# A nanobody against a Nocardia SagB-type dehydrogenase family enzyme

The target was a SagB-type dehydrogenase family enzyme from Nocardia: MRRRTVRDFAERPITAEAAGQLLWAAQGLVDGEHRTTPSAGGLYPLSVALTAGNVDGISPGVYHYEPTAHRLLCRSDEDPRGALRDAAIDDQPWLATAPAVLVLTADIDRATDHFADQPPHGRRGERYAYIETGHAAQNVYLQATALGLGTVLVGGFDETRLVTTIPALCPAGHRPTALLPVGHPAGPRSGGSPLDGR

The starting nanobody, numbered sequentially rather than by an antibody scheme, was: QVQLQESGGGSVQAGGSLTLSCAASGYSNIINTIGWFRQAPGKENEGVAAILSFGGSTTYADSVKGRFTISRDNAKDTVYLRMNSLKPEDTAIYYCASLGLFRRLSKEPDYWGQGTQVTVSS

Predicted starting complex, target first:
């Protein structure tokens, strides 16, 4: 199986159903207790936000995913794509052109407190939160591939600028851990021109 | 907090029409699917139709395709089920339900309304 890192998205929207499947892959509820991404000690310190720019059935804005009801809660009606691009370190234009970005966030302090008495002291919970971020991102990659969509993991972003520019992005006490722009690939070779890094 | 309230049920002769309404208060900031389900006497719940928020895709059970139409008025936060060419077998309690982001009528709903009776006499 060939994993697809995609940085060049067609202008075509994704559907709300596709966004829902990607959100479920990241943090969906499986059996009333567990999520699709495993969590150390069953703590589940992660959350997922959706920044929608071009999603059929979802107005541009910032939404928080609610696993228990499998739904989105609107937190802002401002189109966040420009702020996302500005917060990325190396001018990554695909953040502004992707139809949607999944934003993984974590309550690092809660994870740290939960594992405070275990080696490495004070740092085990944070380690688990970032490992779990990787698991969630990989689940999004696999689900995107199954849907004929592409994504890329963006770990290079200015956290302070991101959260001050998009104050609704993270739940209280969370900080962003990864950005995953998703969309239809622009095409193999011929469809890549408009958005490639020239 | 979300609430679903059905209205518009009643009695009608076979071949007639009714329109059901579902007031979906508390859904103004929520992206989800709203569906209609029904329970006929002595039968299990059956999915009838579903619609995604903001004028999205619709889904219908085979037994009602071409006769029923689901629609949404986002300004009034109301989902409608227009039922034409009604048959005695459409007699049931009709429920409005929230399905989250799923559109499939086979998915168990997250939350139900109280129901409204539709009776179709021959």
């Amino acid at each position: 199986m060939r994993r697809r890192t995609v940085r060049d998205f067609a202008e075509r929207p994704i559907t709300a159903e596709a966004a829902g499947q990607l959100l479920w892959a990241a943090q969906g509820l499986v059996d009333g207790e567990h999520r699709t991404t495993p969590s150390a000690g069953g703590l589940y310190p992660l959350s997922v936000a959706l920044t929608a720019g071009n999603v059929d059935g979802i107005s541009p804005g910032v939404y928080h995913y609610e696993p228990t009801a499998h739904r989105l809660l609107c937190r802002s009606d401002e189109d966040p794509r420009g702020a996302l691009r500005d917060a990325a370190i190396d001018d990554q234009p695909w953040l502004a052109t992707a139809p949607a970005v999944l934003v993984l966030t974590a309550d690092i302090d809660r994870a740290t407190d939960h594992f405070a008495d275990q080696p490495p002291h004070g740092r085990r919970g944070e380690r688990y939160a970032y490992i779990e971020t990787g698991h969630a991102a990989q689940n999004v990659y696999l689900q995107a591939t199954a849907l004929g969509l592409g994504t890329v993991l963006v770990g290079g972003f200015d956290e302070t600028r991101l959260v001050t520019t998009i104050p609704a992005l993270c739940p209280a006490g969370h900080r962003p851990t990864a950005l995953l722009p998703v969309g239809h690939p622009a095409g193999p070779r011929s469809g890549g021109s408009p958005l490639d890094g020239r | 907090q979300v609430q679903l309230q059905e209205s518009g049920g009643g009695s009608v002769q076979a071949g007639g029409s009714l329109t059901l309404s579902c007031a979906a208060s508390g859904y103004s900031n929520i992206i989800n699917t709203i569906g209609w389900f029904r329970q006929a006497p002595g039968k299990e719940n059956e999915g009838v139709a579903a619609i995604l928020s903001f004028g999205g895709s619709t889904t219908y059970a085979d037994s009602v395709k071409g006769r029923f139409t689901i629609s949404r008025d986002n300004a009034k936060d109301t989902v409608y089920l227009r039922m034409n060419s009604l048959k005695p077998e459409d007699t049931a309690i009709y429920y409005c339900a929230s399905l989250g982001l799923f559109r499939r009528l086979s998915k168990e709903p997250d939350y139900w309304g109280q129901g409204t009776q539709v009776t179709v006499s021959s």

All structures and binding effects described here were computed, and none was measured.

## The CDR1 backbone and the CDR3 loop

Trial 1 combined N to W at position 29 with I to Y at position 31, and predicted binding was far weaker than in the parent sequence. Both CDR1 residues had made backbone hydrogen bonds to a target strand, N29 with C74 and I31 with L72. I31 had also nestled against the target's I58, Y63 and L72. The variant could not be placed reliably. The added bulk may have disturbed this pairing, but neither replacement could be blamed alone.

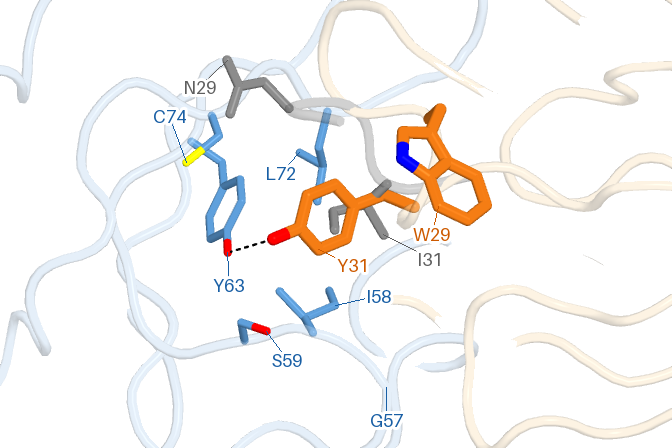
N to W at 29 and I to Y at 31 near target I58, Y63, L72 and C74, with old side chains gray, new ones orange and target residues blue. In every panel, a dashed line is a polar contact in that particular model; the discussion ignores those that don't recur across predictions.

Trial 2 made N to Y at position 29 alone, and the computed effect on binding was negative. The pose became uncertain. Tyrosine could in principle make the same backbone bond to target C74, so the asparagine side chain may have helped to shape the loop.

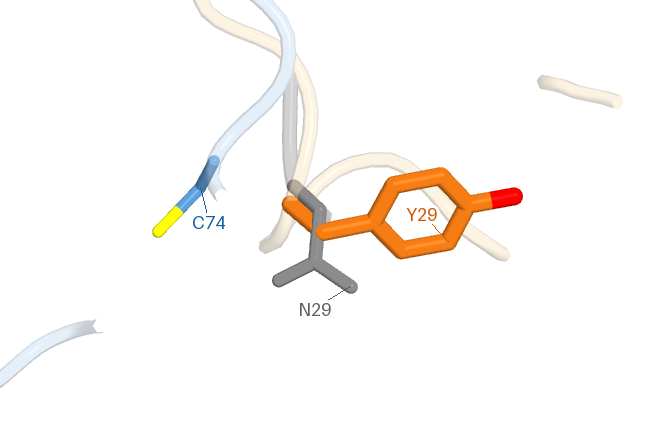
N to Y at position 29, beside target C74.

With R to Y at position 103, in trial 3, predicted affinity was roughly maintained. This CDR3 arginine had lain against E17, on a target helix, and formed a salt bridge with it. Tyrosine kept the packing without the charge, suggesting that the salt bridge was dispensable. The parent sequence was retained.

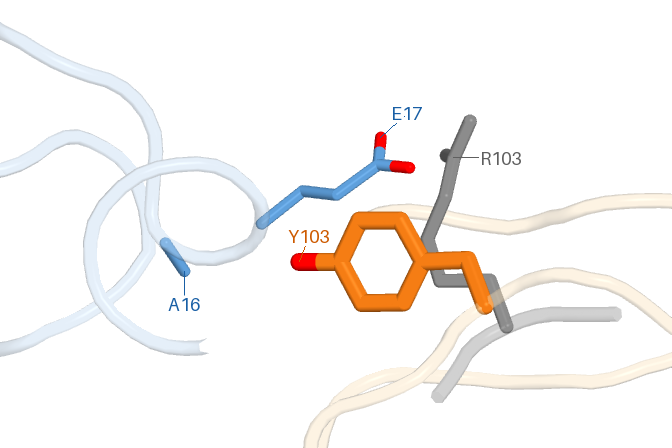
R to Y at position 103, with target A16 and E17.

R to G at the same position, in trial 4, ranked far below the parent sequence in predicted binding. No dependable pose emerged. Unlike tyrosine, glycine offered no side chain to cover target E17, and it probably loosened the loop too.

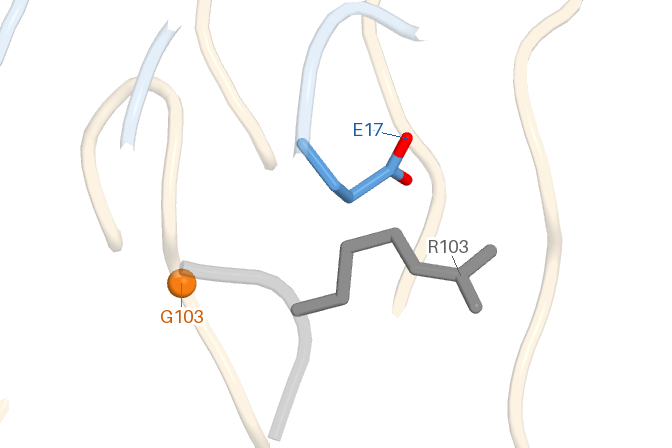
R to G at position 103 near target E17, laid onto the earlier design's pose.

Trial 5, G to D at position 100, gave a much weaker modelled association. The glycine had only grazed the target's A69 and H70, and the variant's position was unresolved. I suspect that this spot lacked room for a side chain, or needed a backbone conformation that glycine adopts easily.

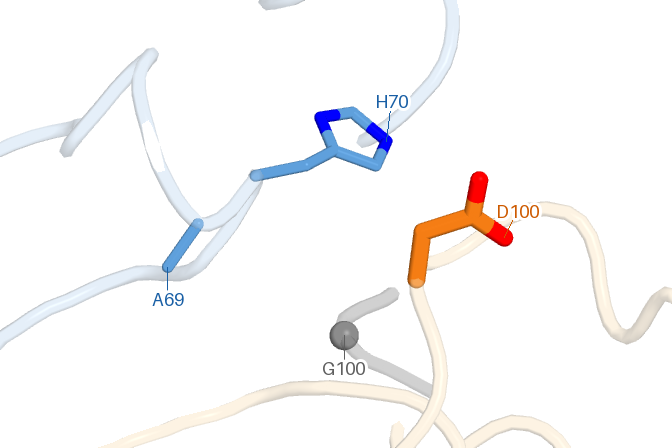
G to D at position 100, beside target A69 and H70.

## CDR1 along the target strand

In trial 6, N to S at position 29 was computed to be unfavorable for binding. The model no longer settled on a pose that could confirm the backbone bond to target C74. Serine is small and polar, so bulk alone seemed not to explain this position's sensitivity.

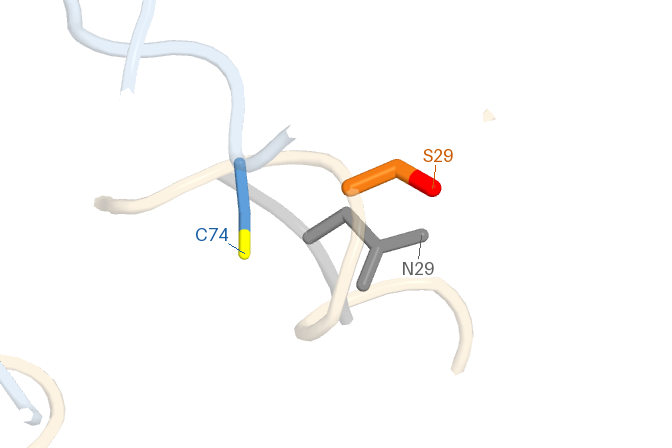
N to S at position 29, beside target C74.

I to P at position 31, in trial 7, sharply worsened predicted affinity. The variant had no trustworthy placement. Proline lacks the amide hydrogen used in strand pairing and restricts the backbone, so it was probably ill suited both to pairing with target L72 and to replacing isoleucine against I58 and Y63.

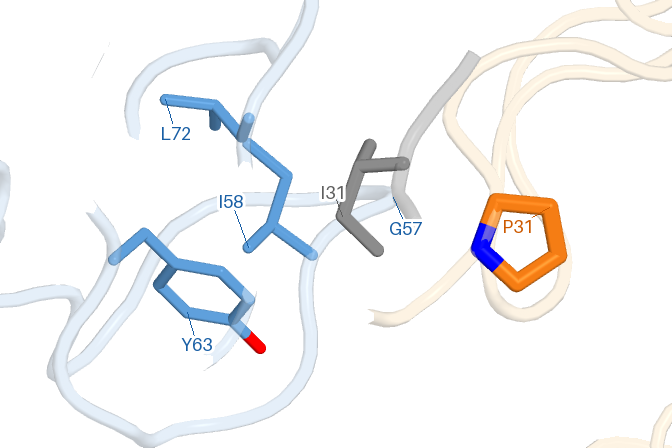
I to P at position 31, among target G57, I58, Y63 and L72.

## CDR3 and CDR2 beside the target helix

Trial 8 paired L to G at position 99 with R to G at position 103, and predicted binding fell below that of the parent sequence. L99 had made no lasting target contact, whereas R103 had engaged E17. The pose was again uncertain, leaving no contacts to explain why the drop was milder than with glycine at 103 alone.

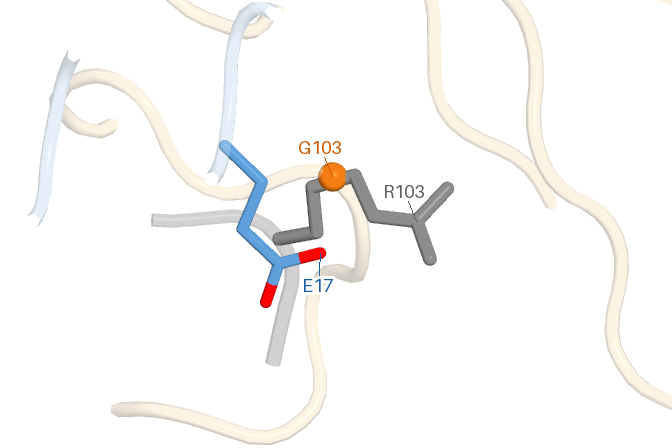
R to G at position 103, near target E17.

With L to P at position 52, in trial 9, modelled binding was about as strong as before. This CDR2 leucine had only brushed the target's A16. Proline made no persistent contact, but the binder's F54 came to rest on A16, perhaps compensating. The replacement was not carried forward.

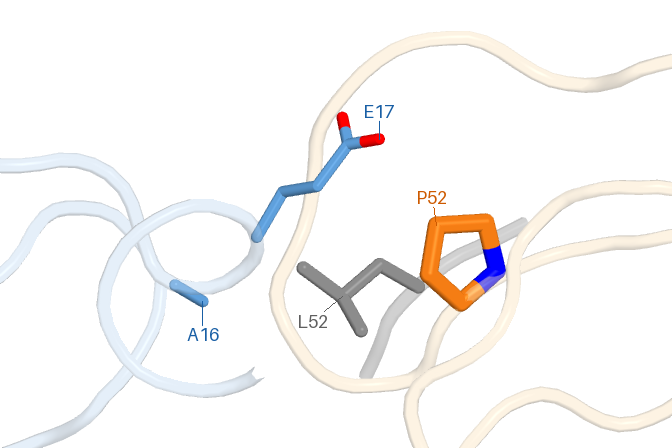
L to P at position 52, near target A16 and E17.

In trial 10, L to F at position 101 had a negative computed effect on binding. L101 had sat between the target's helix, at G20, and its strand, at H70, R71 and L72, with a backbone hydrogen bond to H70. The variant could not be positioned with confidence, possibly because the ring was too broad for this niche.

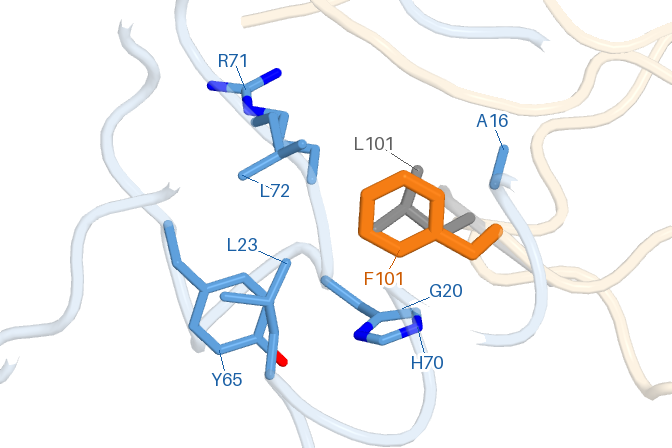
L to F at position 101, among target G20, H70, R71 and L72.

Trial 11, G to R at position 100, left predicted affinity much worse. No clear pose replaced the glycine's light contact with target A69 and H70. Opposite charges had now fared similarly, pointing to space or backbone geometry rather than the sign of the charge.

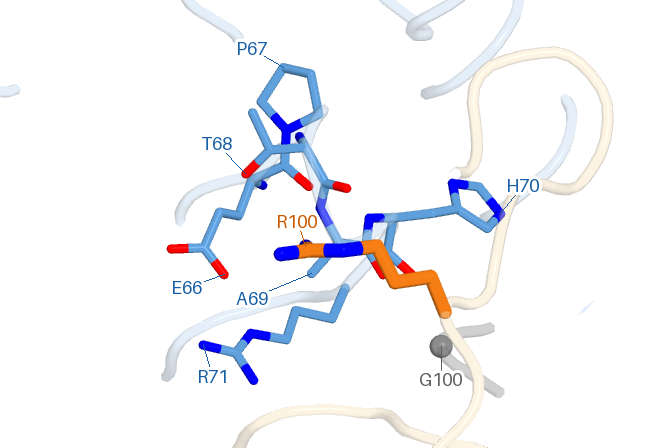
G to R at position 100 near target A69, H70 and R71, laid onto the earlier design's pose.

R to L at position 103, in trial 12, placed the design above the parent sequence in predicted binding. Leucine gave up the salt bridge but still leaned on target E17, and the binder's L52 now packed against A16. A compact nonpolar side chain may have let the binder sit closer to the helix. This variant became the parent sequence.

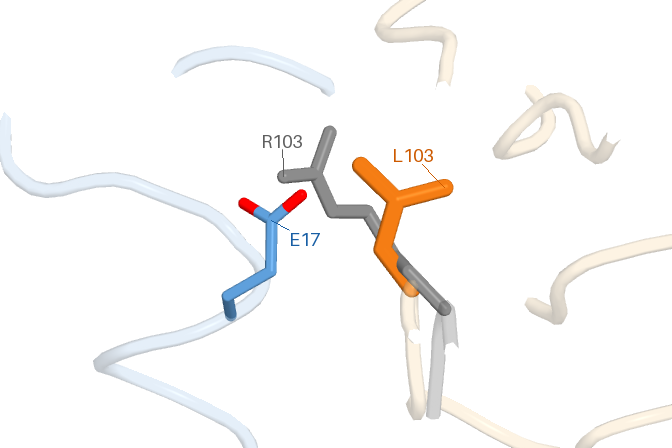
R to L at position 103, beside target E17.

## The hydrophobic contacts around H70 to C74

In trial 13, L to I at position 101 made the predicted interaction far weaker than in the new parent sequence. The leucine's contacts with target G20 and H70 to L72 gave way to an uncertain pose. Isoleucine is the same size but branches nearer the backbone, which this version of the loop may have accommodated poorly.

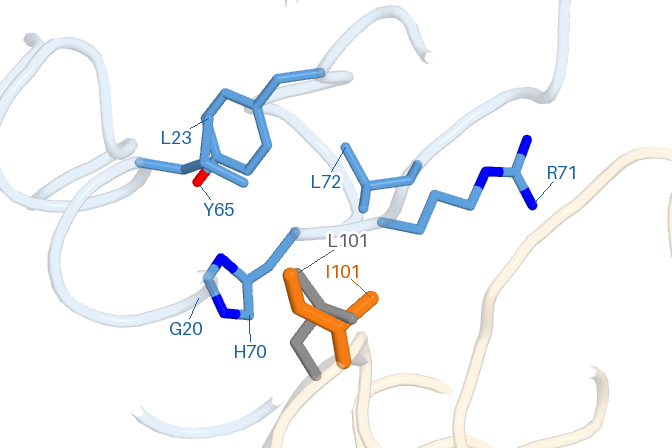
L to I at position 101, among target G20, H70, R71 and L72.

I to Q at position 30, in trial 14, was computed to be strongly detrimental to binding. I30 had rested on the target's R71 and L73, neighbors on one face of the strand. The variant lacked a reliable pose, and polar, flexible glutamine was plausibly a poor match in both shape and chemistry.

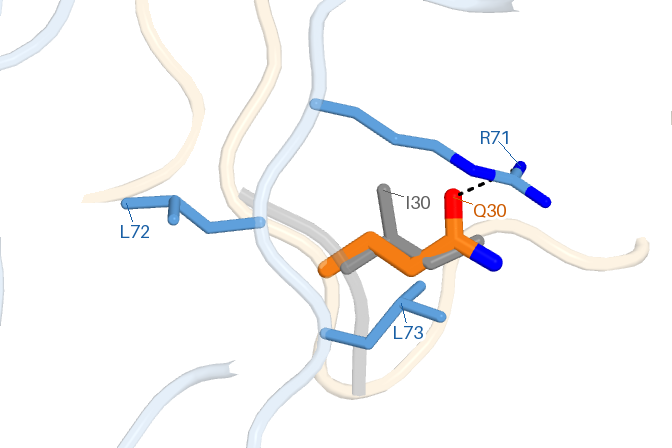
I to Q at position 30, beside target R71, L72 and L73.

Trial 15 combined I to L at position 30 with L to I at position 101, and predicted affinity dropped steeply. Neither the packing on target R71 and L73 nor that around H70 could be confirmed. Since the replacement at 101 had caused a large loss by itself, this said little about leucine at 30.

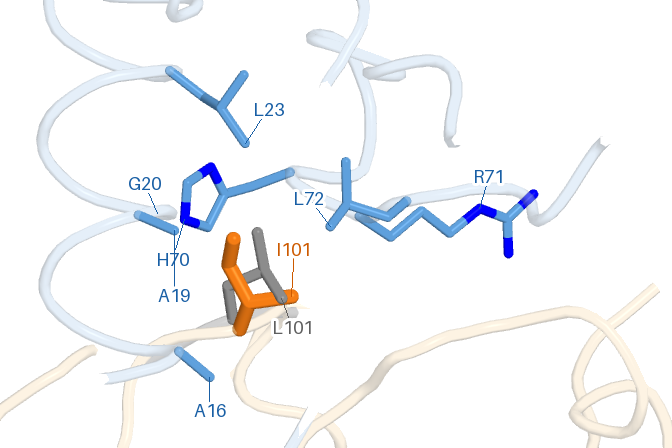
L to I at position 101, among target A16, G20, H70 and L72.

N to I at position 29, in trial 16, ranked far beneath the parent sequence for modelled binding. The pose, and with it the bond to target C74, was left in doubt. Aromatic, small polar and aliphatic replacements had all lost ground, suggesting a specific structural role for asparagine that its backbone contact did not reveal.

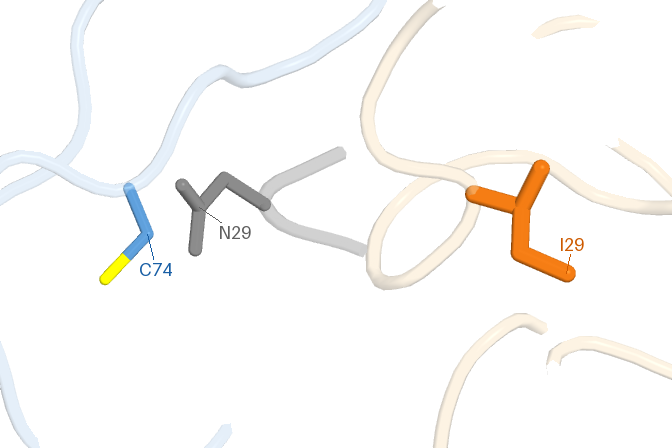
N to I at position 29 near target C74, laid onto the earlier design's pose.

Trial 17 joined L to I at position 101 with F to V at position 102, and predicted binding was stronger than in the parent sequence. I101 kept the leucine's contacts, reached the target's A16 and added a hydrogen bond from its backbone to H70. F102 had lain against H70, whereas V102 made no sustained contact. Comparison with trial 13 suggested that the smaller neighbor let isoleucine settle in, although valine was never tried alone. Both replacements were carried forward.

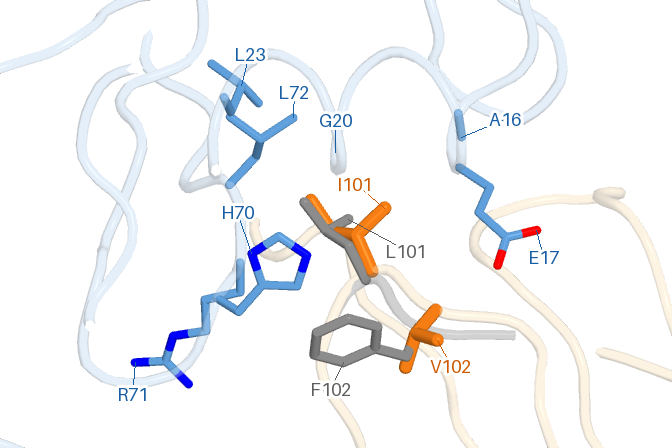
L to I at 101 and F to V at 102, near target A16, G20, H70 and L72.

## The CDR2 loop

In trial 18, G to P at position 56 had a positive computed effect on binding and was kept. Neither residue touched the target consistently, so direct contacts did not explain the gain. Proline may have stiffened CDR2 in a useful conformation.

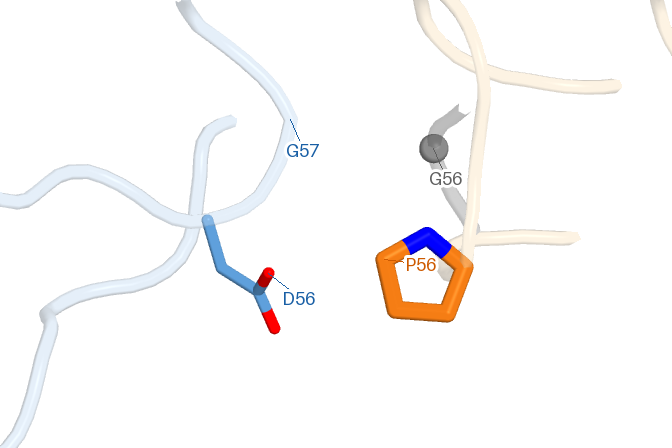
G to P at binder position 56, near target D56 and G57.

## What this target wants

The best design carried P56, I101, V102 and L103. Its interface was modelled confidently, and its predicted binding was far better than at the start.

Its sequence was: QVQLQESGGGSVQAGGSLTLSCAASGYSNIINTIGWFRQAPGKENEGVAAILSFGPSTTYADSVKGRFTISRDNAKDTVYLRMNSLKPEDTAIYYCASLGIVLRLSKEPDYWGQGTQVTVSS

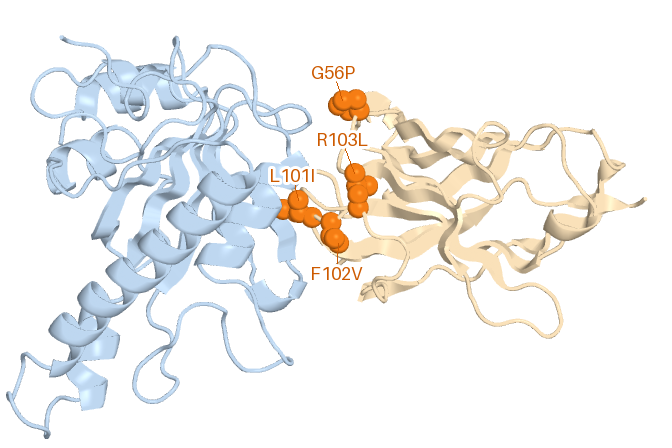
The whole final complex, with the target pale blue, the binder pale orange and side chains that differ from the start as orange spheres.

The predictions favored backbone pairing with the target's H70 to C74 strand, flanked by aliphatic packing. In the binder, N29, I31 and I101 made the backbone bonds to C74, L72 and H70, respectively. I30 covered the target's R71 and L73, I31 lay against I58, Y63 and L72, and I101 bridged the helix and strand. From CDR2, L52 packed on target A16 and E17, and S53 hydrogen-bonded to the backbone of G57.

The preferred choices were asparagine at 29, isoleucine at 30 and 31, glycine at 100 and proline at 56. Position 101 suited leucine beside F102 or, better, isoleucine beside V102. Position 103 favored leucine over a salt-bridging arginine, although it was no longer a steady contact in the final model. The predictions argued against replacing N29, and against glutamine at 30, proline at 31, either charge at 100, phenylalanine at 101, glycine at 103, and isoleucine at 101 while F102 remained.